The target was the photosystem II reaction center Psb28 protein from green plants: MHEKSTPRVVMMVKPTIQFIQGMDEQTVPDVRLTKSRDGTNGMAIFSFTEPSVFDSSSVVGDITGFYMIDEEGVLQSVDVNAKFVNGKPAGIEAKYVMRTPREWDRFMRFMERYANANGLSFVKK

The starting design was a minibinder of 82 residues: DEKIITLKLKKEKVKELQKYFKGLGVNPNDMQAYATQIGGRIVMLTLGLDKDENGDYYLTAEYKSSVDENLVKDVFKEYVVQ

Folding the sequences together gives this model.
């Protein structure tokens, strides 16, 4: 968000996830995010139990990737695996690997933006 | 631009946190992301669970330097020895 006054309204990109470019995923995933203690490796595992992408398409081959989109751009992964129940697509698991502190910091900025827009929480009481 | 604190855990709270980390199903030596609300915003913390040579357990939390440390401590006040 820019602090200075401008003559026009600038539209902010809403943080979103897509499996097919141009189609926003409406469901919020369960996310498991780990980082090695030396900061050289990180991994996020996104689990979608009933992703909305299957509402319009039931064919796993239509999925082109896992795209995390925010105001800074696009983070992407091809590590996307469908889960099946009784032969029908039922869920998606996506993995995003980070190999540097810079990649970790960039991903964490996306996650904070996404969480604030969608109410994602890891808190257990 | 990250800060780190290490907080000693109350003995009676250790199993609860061990279950949380175990429930994530990931390498137990790695740190885990934890989303929480601070100042009306959801922020991400990175948590580690450690044991020292005396058998005491500690929670390590990494957080952005822009986050007030006292607020981070408040998140875990029920779990840690003051």

The site on the target took in a strand from Asp30 to Ser36, the loop residue Arg37, helical residues between Trp104 and Asn116, and a loop from Gly119 to Lys124. The starting design could not be placed on the target with confidence. Each variant was built on, and compared with, the template, meaning the leading design at that point. All structures and effects described here are model-based predictions, with no experimental testing behind them.

## Variant 1: K64R/Y79W

With K64R/Y79W in place, predicted affinity for the target decreased. The replacements kept a positive charge in the binder's fourth strand and enlarged an aromatic ring in its second helix. Neither template nor variant had a reliable binding mode, so no contact could explain the decline.

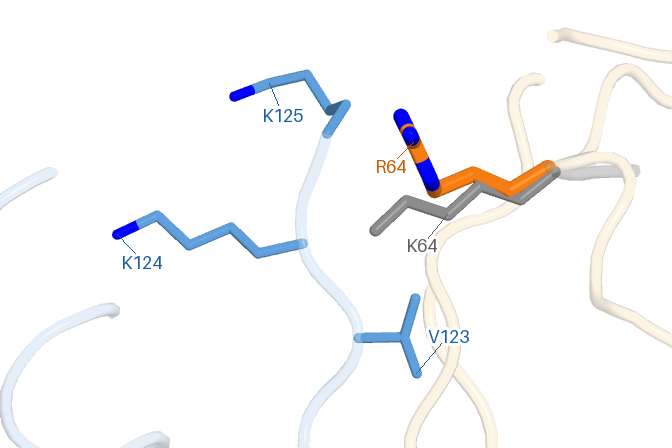
K64R near target Val123, Lys124 and Lys125, with the old binder overlaid on the new pose, the old side chain gray, the new one orange and target residues blue. Only one of the repeated predictions is pictured each time, with dashes for its possible hydrogen bonds; the discussion ignores those that don't recur across predictions.

## Variant 2: G23K/A35R

Introducing G23K/A35R brought a decline in modelled binding. Long, positively charged side chains took the place of a loop glycine and a small alanine in the binder's second strand. The binder's placement remained uncertain, and the starting design stayed as the template.

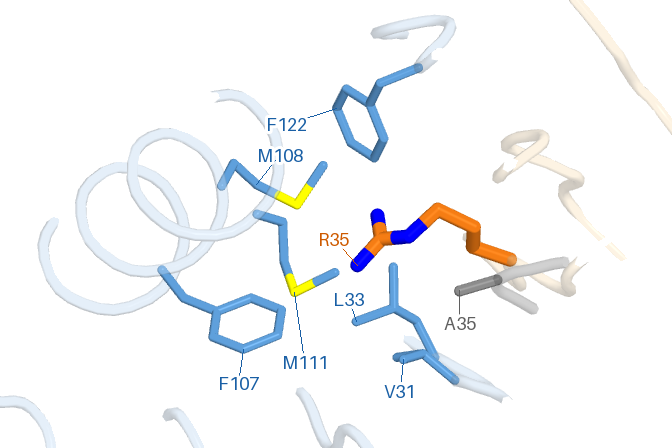
A35R near target Leu33, Met108, Met111 and Phe122, with the old binder overlaid on the new pose.

## Variant 3: T36L/D50E

With T36L/D50E, the computed association with the target seemed to deteriorate. The binder's second strand gained a more hydrophobic side chain, and an acid in its third strand grew by one carbon. No dependable interface emerged from which to read a cause.

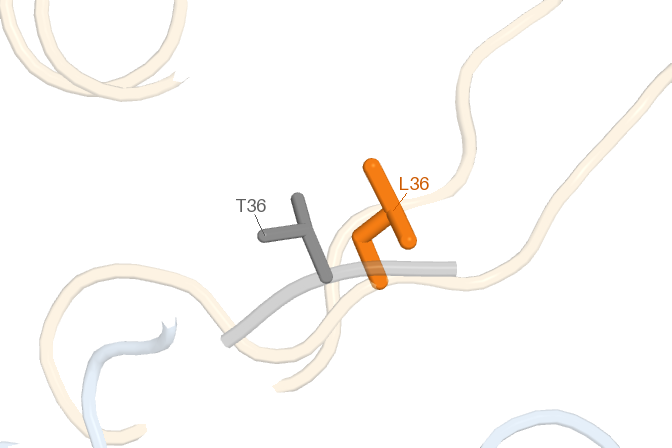
T36L, with the old binder overlaid on the new pose and no target residue near enough to draw.

## Variant 4: L24F/E62S

The model suggested that L24F/E62S hindered recognition of the target. The pair put an aromatic ring into a binder loop and removed a negative charge from the fourth strand. How the two proteins met was still unresolved.

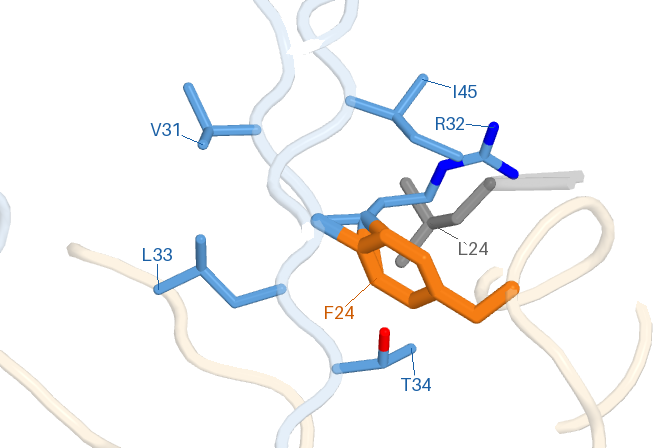
L24F near target Val31, Arg32, Leu33, Thr34 and Ile45, with the old binder overlaid on the new pose.

## Variant 5: N29L

There was reason to expect that N29L made binding weaker. A polar amide in a binder loop became a hydrophobic side chain of similar size, and again there were no trustworthy contacts to compare.

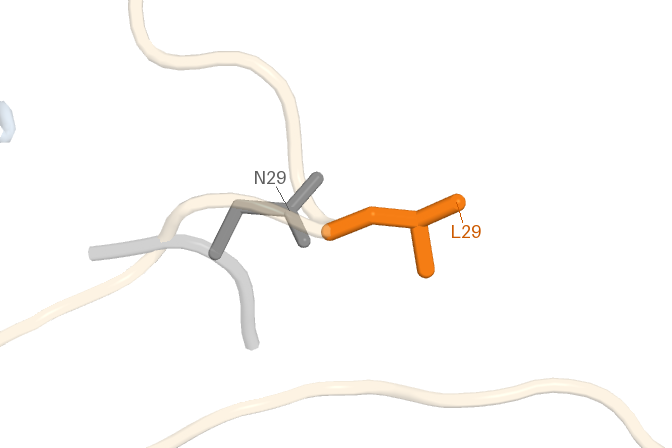
N29L, with no target residue near enough to draw.

## Variant 6: E62T

After E62T, affinity was predicted to fall. Threonine generally suits a strand, but exchanging the binder's glutamate for it did not settle the binder onto the target. None of the replacements up to this point was retained.

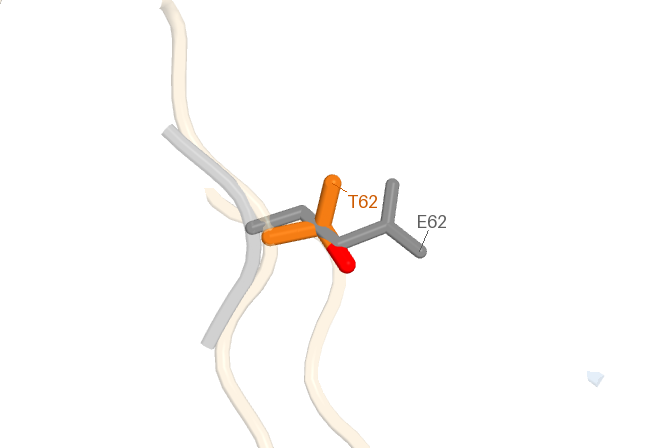
E62T, with the old binder overlaid on the new pose and no target residue within drawing range.

## Variant 7: A35P/T46M

Introducing A35P/T46M gave a large improvement in predicted binding, and a defined interface appeared. In the binder's second strand, Pro35 lay against target Phe122 and made a main-chain hydrogen bond with it. In the third strand, Met46 rested on target Lys35 and Trp104.

Proline restricts the backbone and offers a nonpolar ring to an aromatic neighbour, while methionine reaches further than threonine and can mould itself to a hydrophobic surface. Either or both might have anchored the binder. This variant became the template.

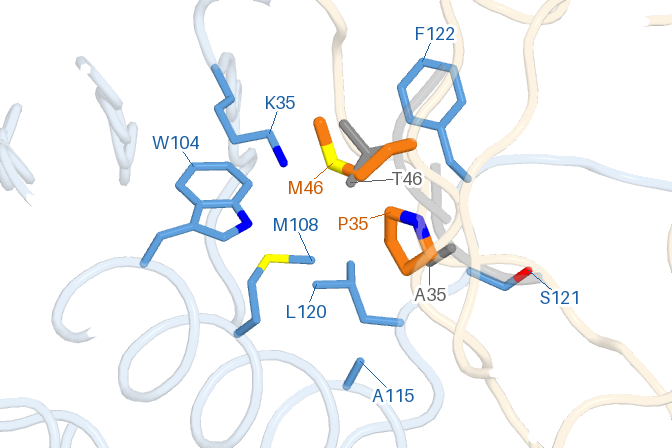
A35P/T46M among target Lys35, Trp104, Met108, Leu120 and Phe122.

## Variant 8: F21I/E62D

With F21I/E62D, the modelled association deteriorated sharply. Binder Phe21, in a loop, had leaned on target Val123, whereas isoleucine found no lasting partner. Binder Asp62 kept the salt bridge that glutamate had made with target Lys35.

Elsewhere, binder Arg41 lost its salt bridge to target Glu112, and binder Leu49 its backbone hydrogen bond to target Arg37. New contacts from binder Tyr20 and Met44 apparently did not compensate. The template was kept.

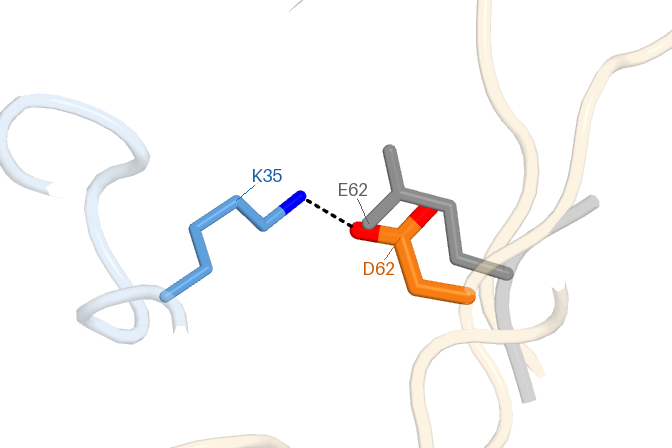
E62D beside target Lys35.

## Variant 9: F21L/Y34W

The model suggested that F21L/Y34W greatly hindered recognition. Like isoleucine, leucine at binder position 21 let go of target Val123. Binder Trp34, in the second strand, still met target Phe122 as tyrosine had.

Binder Gln32 also left target Thr34, and the hydrogen bond from binder Leu49 to target Arg37 disappeared, although binder Asn27 gained one to that arginine. Loss of the phenyl ring and crowding by tryptophan were both possible causes, and neither replacement was kept.

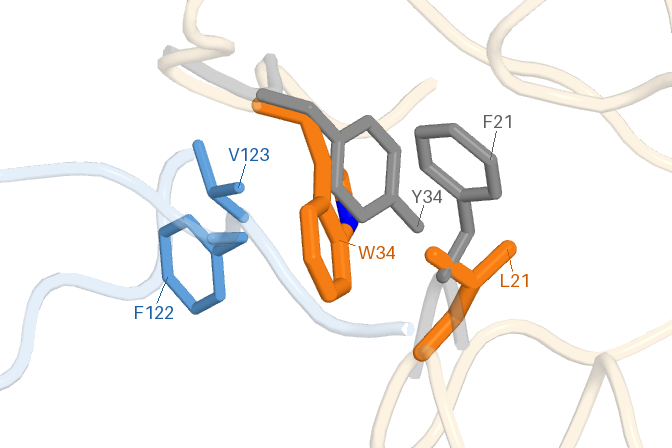
F21L/Y34W beside target Phe122 and Val123.

## Variant 10: M31W

There was reason to expect weaker binding from M31W. In the binder's second strand, tryptophan preserved methionine's main-chain hydrogen bond with target Lys35, added side-chain contact with target Lys35 and Arg37, and hydrogen-bonded to the Arg37 backbone.

However, the adjacent binder loop changed its hold on target Arg37: Pro28 lost its hydrogen bond, and Asn29 traded a bond between main chains for a different backbone hydrogen bond. That disturbance may have outweighed the added contacts. The template stood.

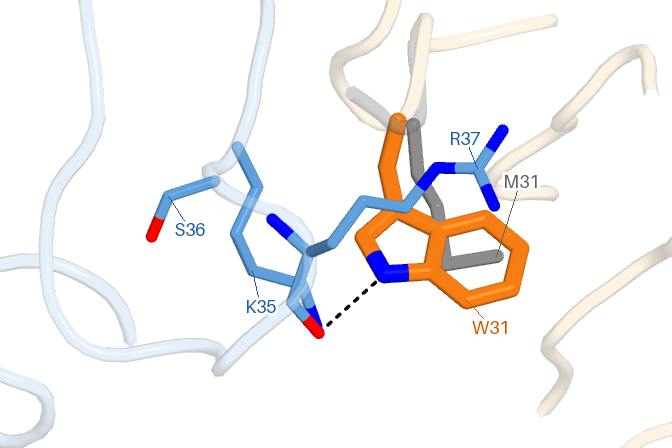
M31W beside target Lys35, Ser36 and Arg37.

## Variant 11: P35G/D74E

After P35G/D74E, predicted affinity dropped steeply, and the binder could no longer be placed reliably. Binder Pro35 had engaged target Phe122 through both ring and backbone, while Asp74, in the second helix, had no persistent target contact. Exchanging a rigid ring for flexible glycine was therefore the likelier cause, though it was not tested alone. The variant was discarded.

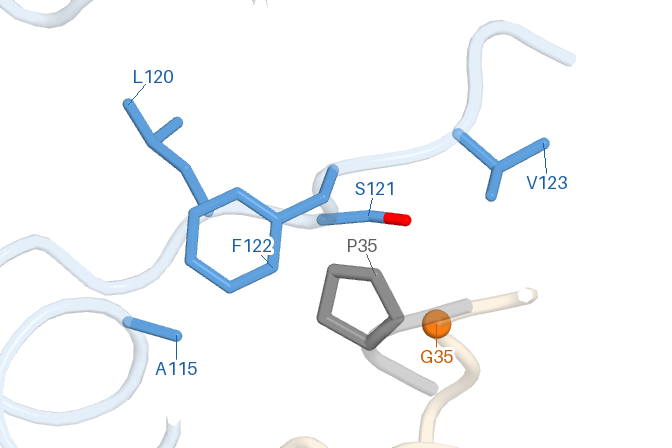
P35G near target Ala115, Leu120, Ser121, Phe122 and Val123.

## Variant 12: F21W/Q32F

Introducing F21W/Q32F led to a decline in computed binding. Binder Trp21 failed to hold target Val123, so a larger aromatic ring did not reproduce phenylalanine's contact. In the second strand, binder Gln32 had sat against target Thr34, but phenylalanine only grazed target Leu33 and Thr34.

Binder Leu24 and Val26 found new contacts along the target strand, while the hydrogen bonds from binder Pro28 and Asn29 to target Arg37 changed as in variant 10. The pair was not carried forward.

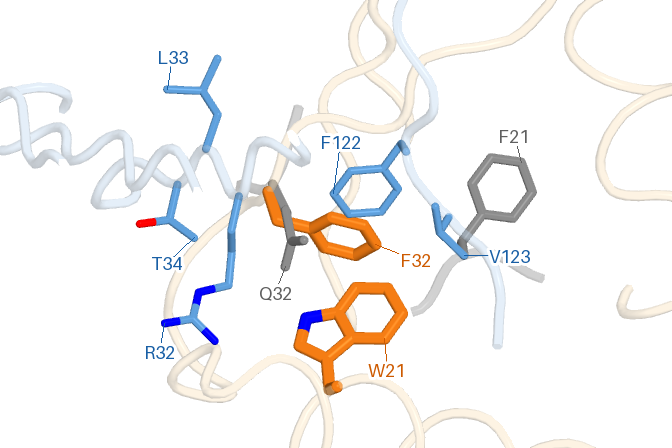
F21W/Q32F near target Arg32, Leu33, Thr34, Phe122 and Val123.

## Variant 13: Q37F/D50R

With Q37F/D50R, the predicted association seemed to deteriorate severely. Binder Phe37, in the second strand, only brushed target Ser121 and Val123, adding little to glutamine's faint contact with Ser121.

Binder Asp50 had formed a salt bridge with target Arg37. Arginine abolished it, and neighbouring binder Leu49 lost its hydrogen bond to the same residue. Reversing the charge opposite a target arginine was the more plausible cause, and the template was unchanged.

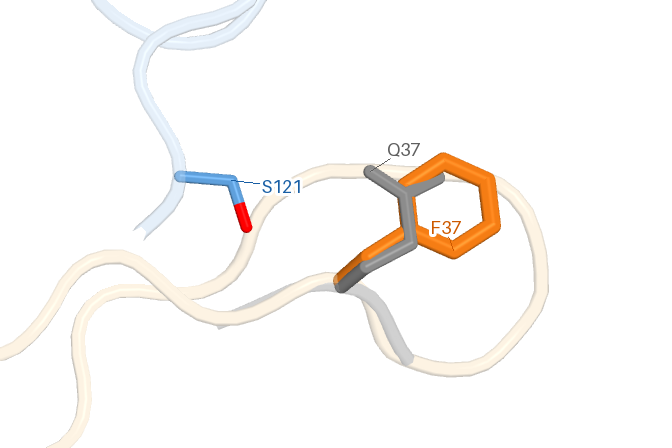
Q37F beside target Ser121.

## Variant 14: Y34F

The model suggested that Y34F impaired recognition. Removing only the hydroxyl from binder Tyr34 reduced its packing against target Phe122 to a glancing contact. Binder Asn29 lost its main-chain hydrogen bond with target Arg37, although binder Thr36 gained contact with target Val123. The hydroxyl had no identified hydrogen bond to the target, so it may have helped position the ring. Tyrosine was retained.

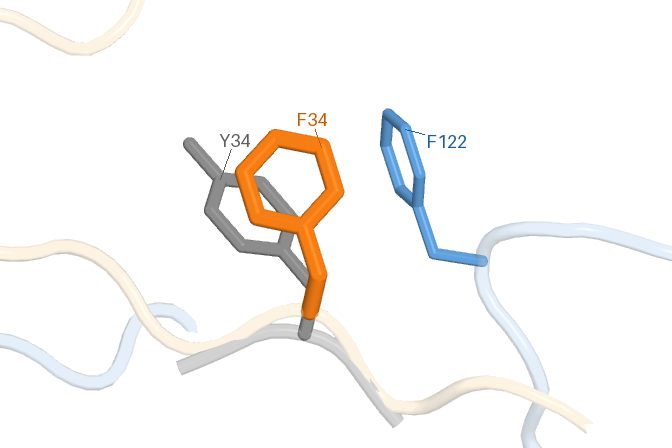
Y34F beside target Phe122.

## Variant 15: Q37K

There was reason to expect that Q37K made binding stronger. Binder Lys37, like the glutamine before it, made only marginal contact with target Ser121. Binder Tyr20 came to rest on target Val123, but that had also happened in variant 13, so the contacts did not clearly explain the gain. This variant became the template.

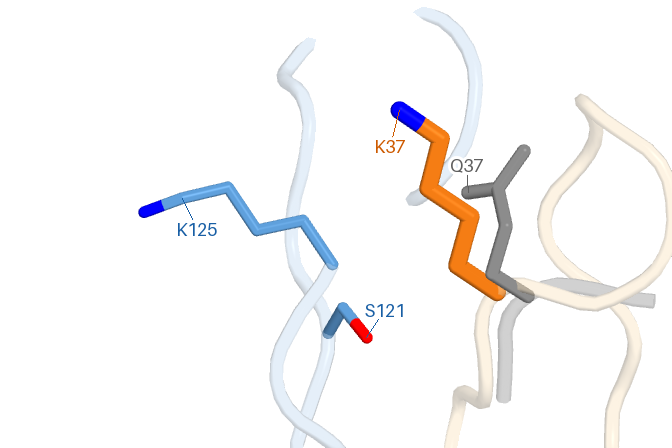
Q37K near target Ser121 and Lys125.

## Variant 16: A33Y

After A33Y, affinity for the target was predicted to fall sharply. Binder Ala33, in the second strand, had made a main-chain hydrogen bond with target Leu33 while nestling against target Leu33, Trp104 and Met108. With tyrosine there, the binder no longer had a reliable placement. The hydrophobic space that accommodated a methyl group was probably too tight for an aromatic ring, which would have pushed the paired strands apart. Alanine stayed in the template.

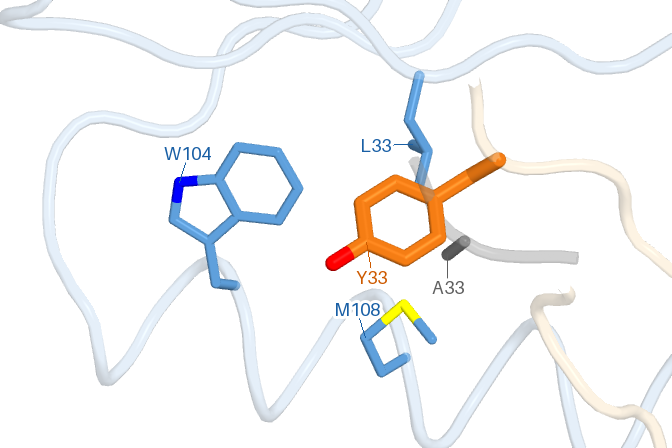
A33Y near target Leu33, Trp104 and Met108.

## Variant 17: K22R/M31W

Introducing K22R/M31W improved modelled binding. In a binder loop, Lys22 had merely skimmed target Arg32, whereas arginine formed a salt bridge with target Asp30, despite lying near the like charge of Arg32. Binder Trp31 kept the main-chain bond to target Lys35 and the contact with target Arg37 that methionine made in this template. Binder Ile42 lost contact with target Leu120.

Since M31W alone had been unfavorable on the earlier template, the new salt bridge was the likelier source of the gain, though K22R was never isolated. Both replacements were kept.

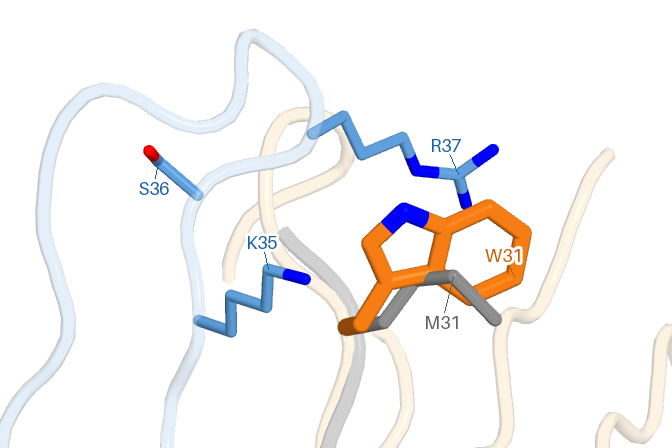
M31W beside target Lys35, Ser36 and Arg37.

## The resulting design

The best design carried K22R/M31W/A35P/Q37K/T46M. It had a confidently modelled interface and was predicted to bind far better than the starting design.

Its sequence was: DEKIITLKLKKEKVKELQKYFRGLGVNPNDWQAYPTKIGGRIVMLMLGLDKDENGDYYLTAEYKSSVDENLVKDVFKEYVVQ

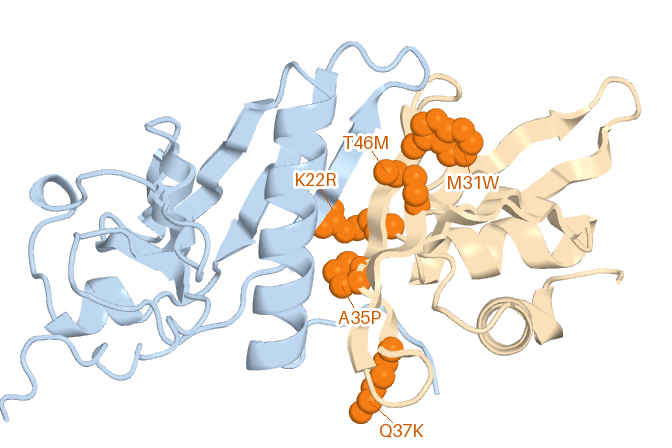
The final complex, with the target pale blue, the binder pale orange and side chains that differ from the start as orange spheres.

## What the predictions favor

The predictions favor a binder strand that pairs with the target backbone, through binder positions 31, 33 and 35 to target Lys35, Leu33 and Phe122. They favor alanine at binder position 33, tyrosine at 34 and proline at 35. Flexible or branched hydrophobic side chains cover the target's helical residues: binder Met46 on target Trp104, Met44 on Met108 and Met111, and Ile42 on Ala115. Phenylalanine is preferred at binder position 21, where it finally lay against target Phe122, although its alternatives were tried only in pairs.

Around this core, the models favor complementary charges: binder Arg22 facing target Asp30, Asp50 facing Arg37, Arg41 and Lys64 facing Glu112, and Glu16 and Glu78 facing Lys124. Lysine is preferred to glutamine at binder position 37, where it ended with a backbone hydrogen bond to target Ser121.

They argue against bulk at binder position 33 and against removing the Tyr34 hydroxyl. Less directly, they discourage glycine at 35, a positive charge at 50, and changes that loosen the backbone hydrogen bonds from binder Pro28, Asn29 and Leu49 to target Arg37.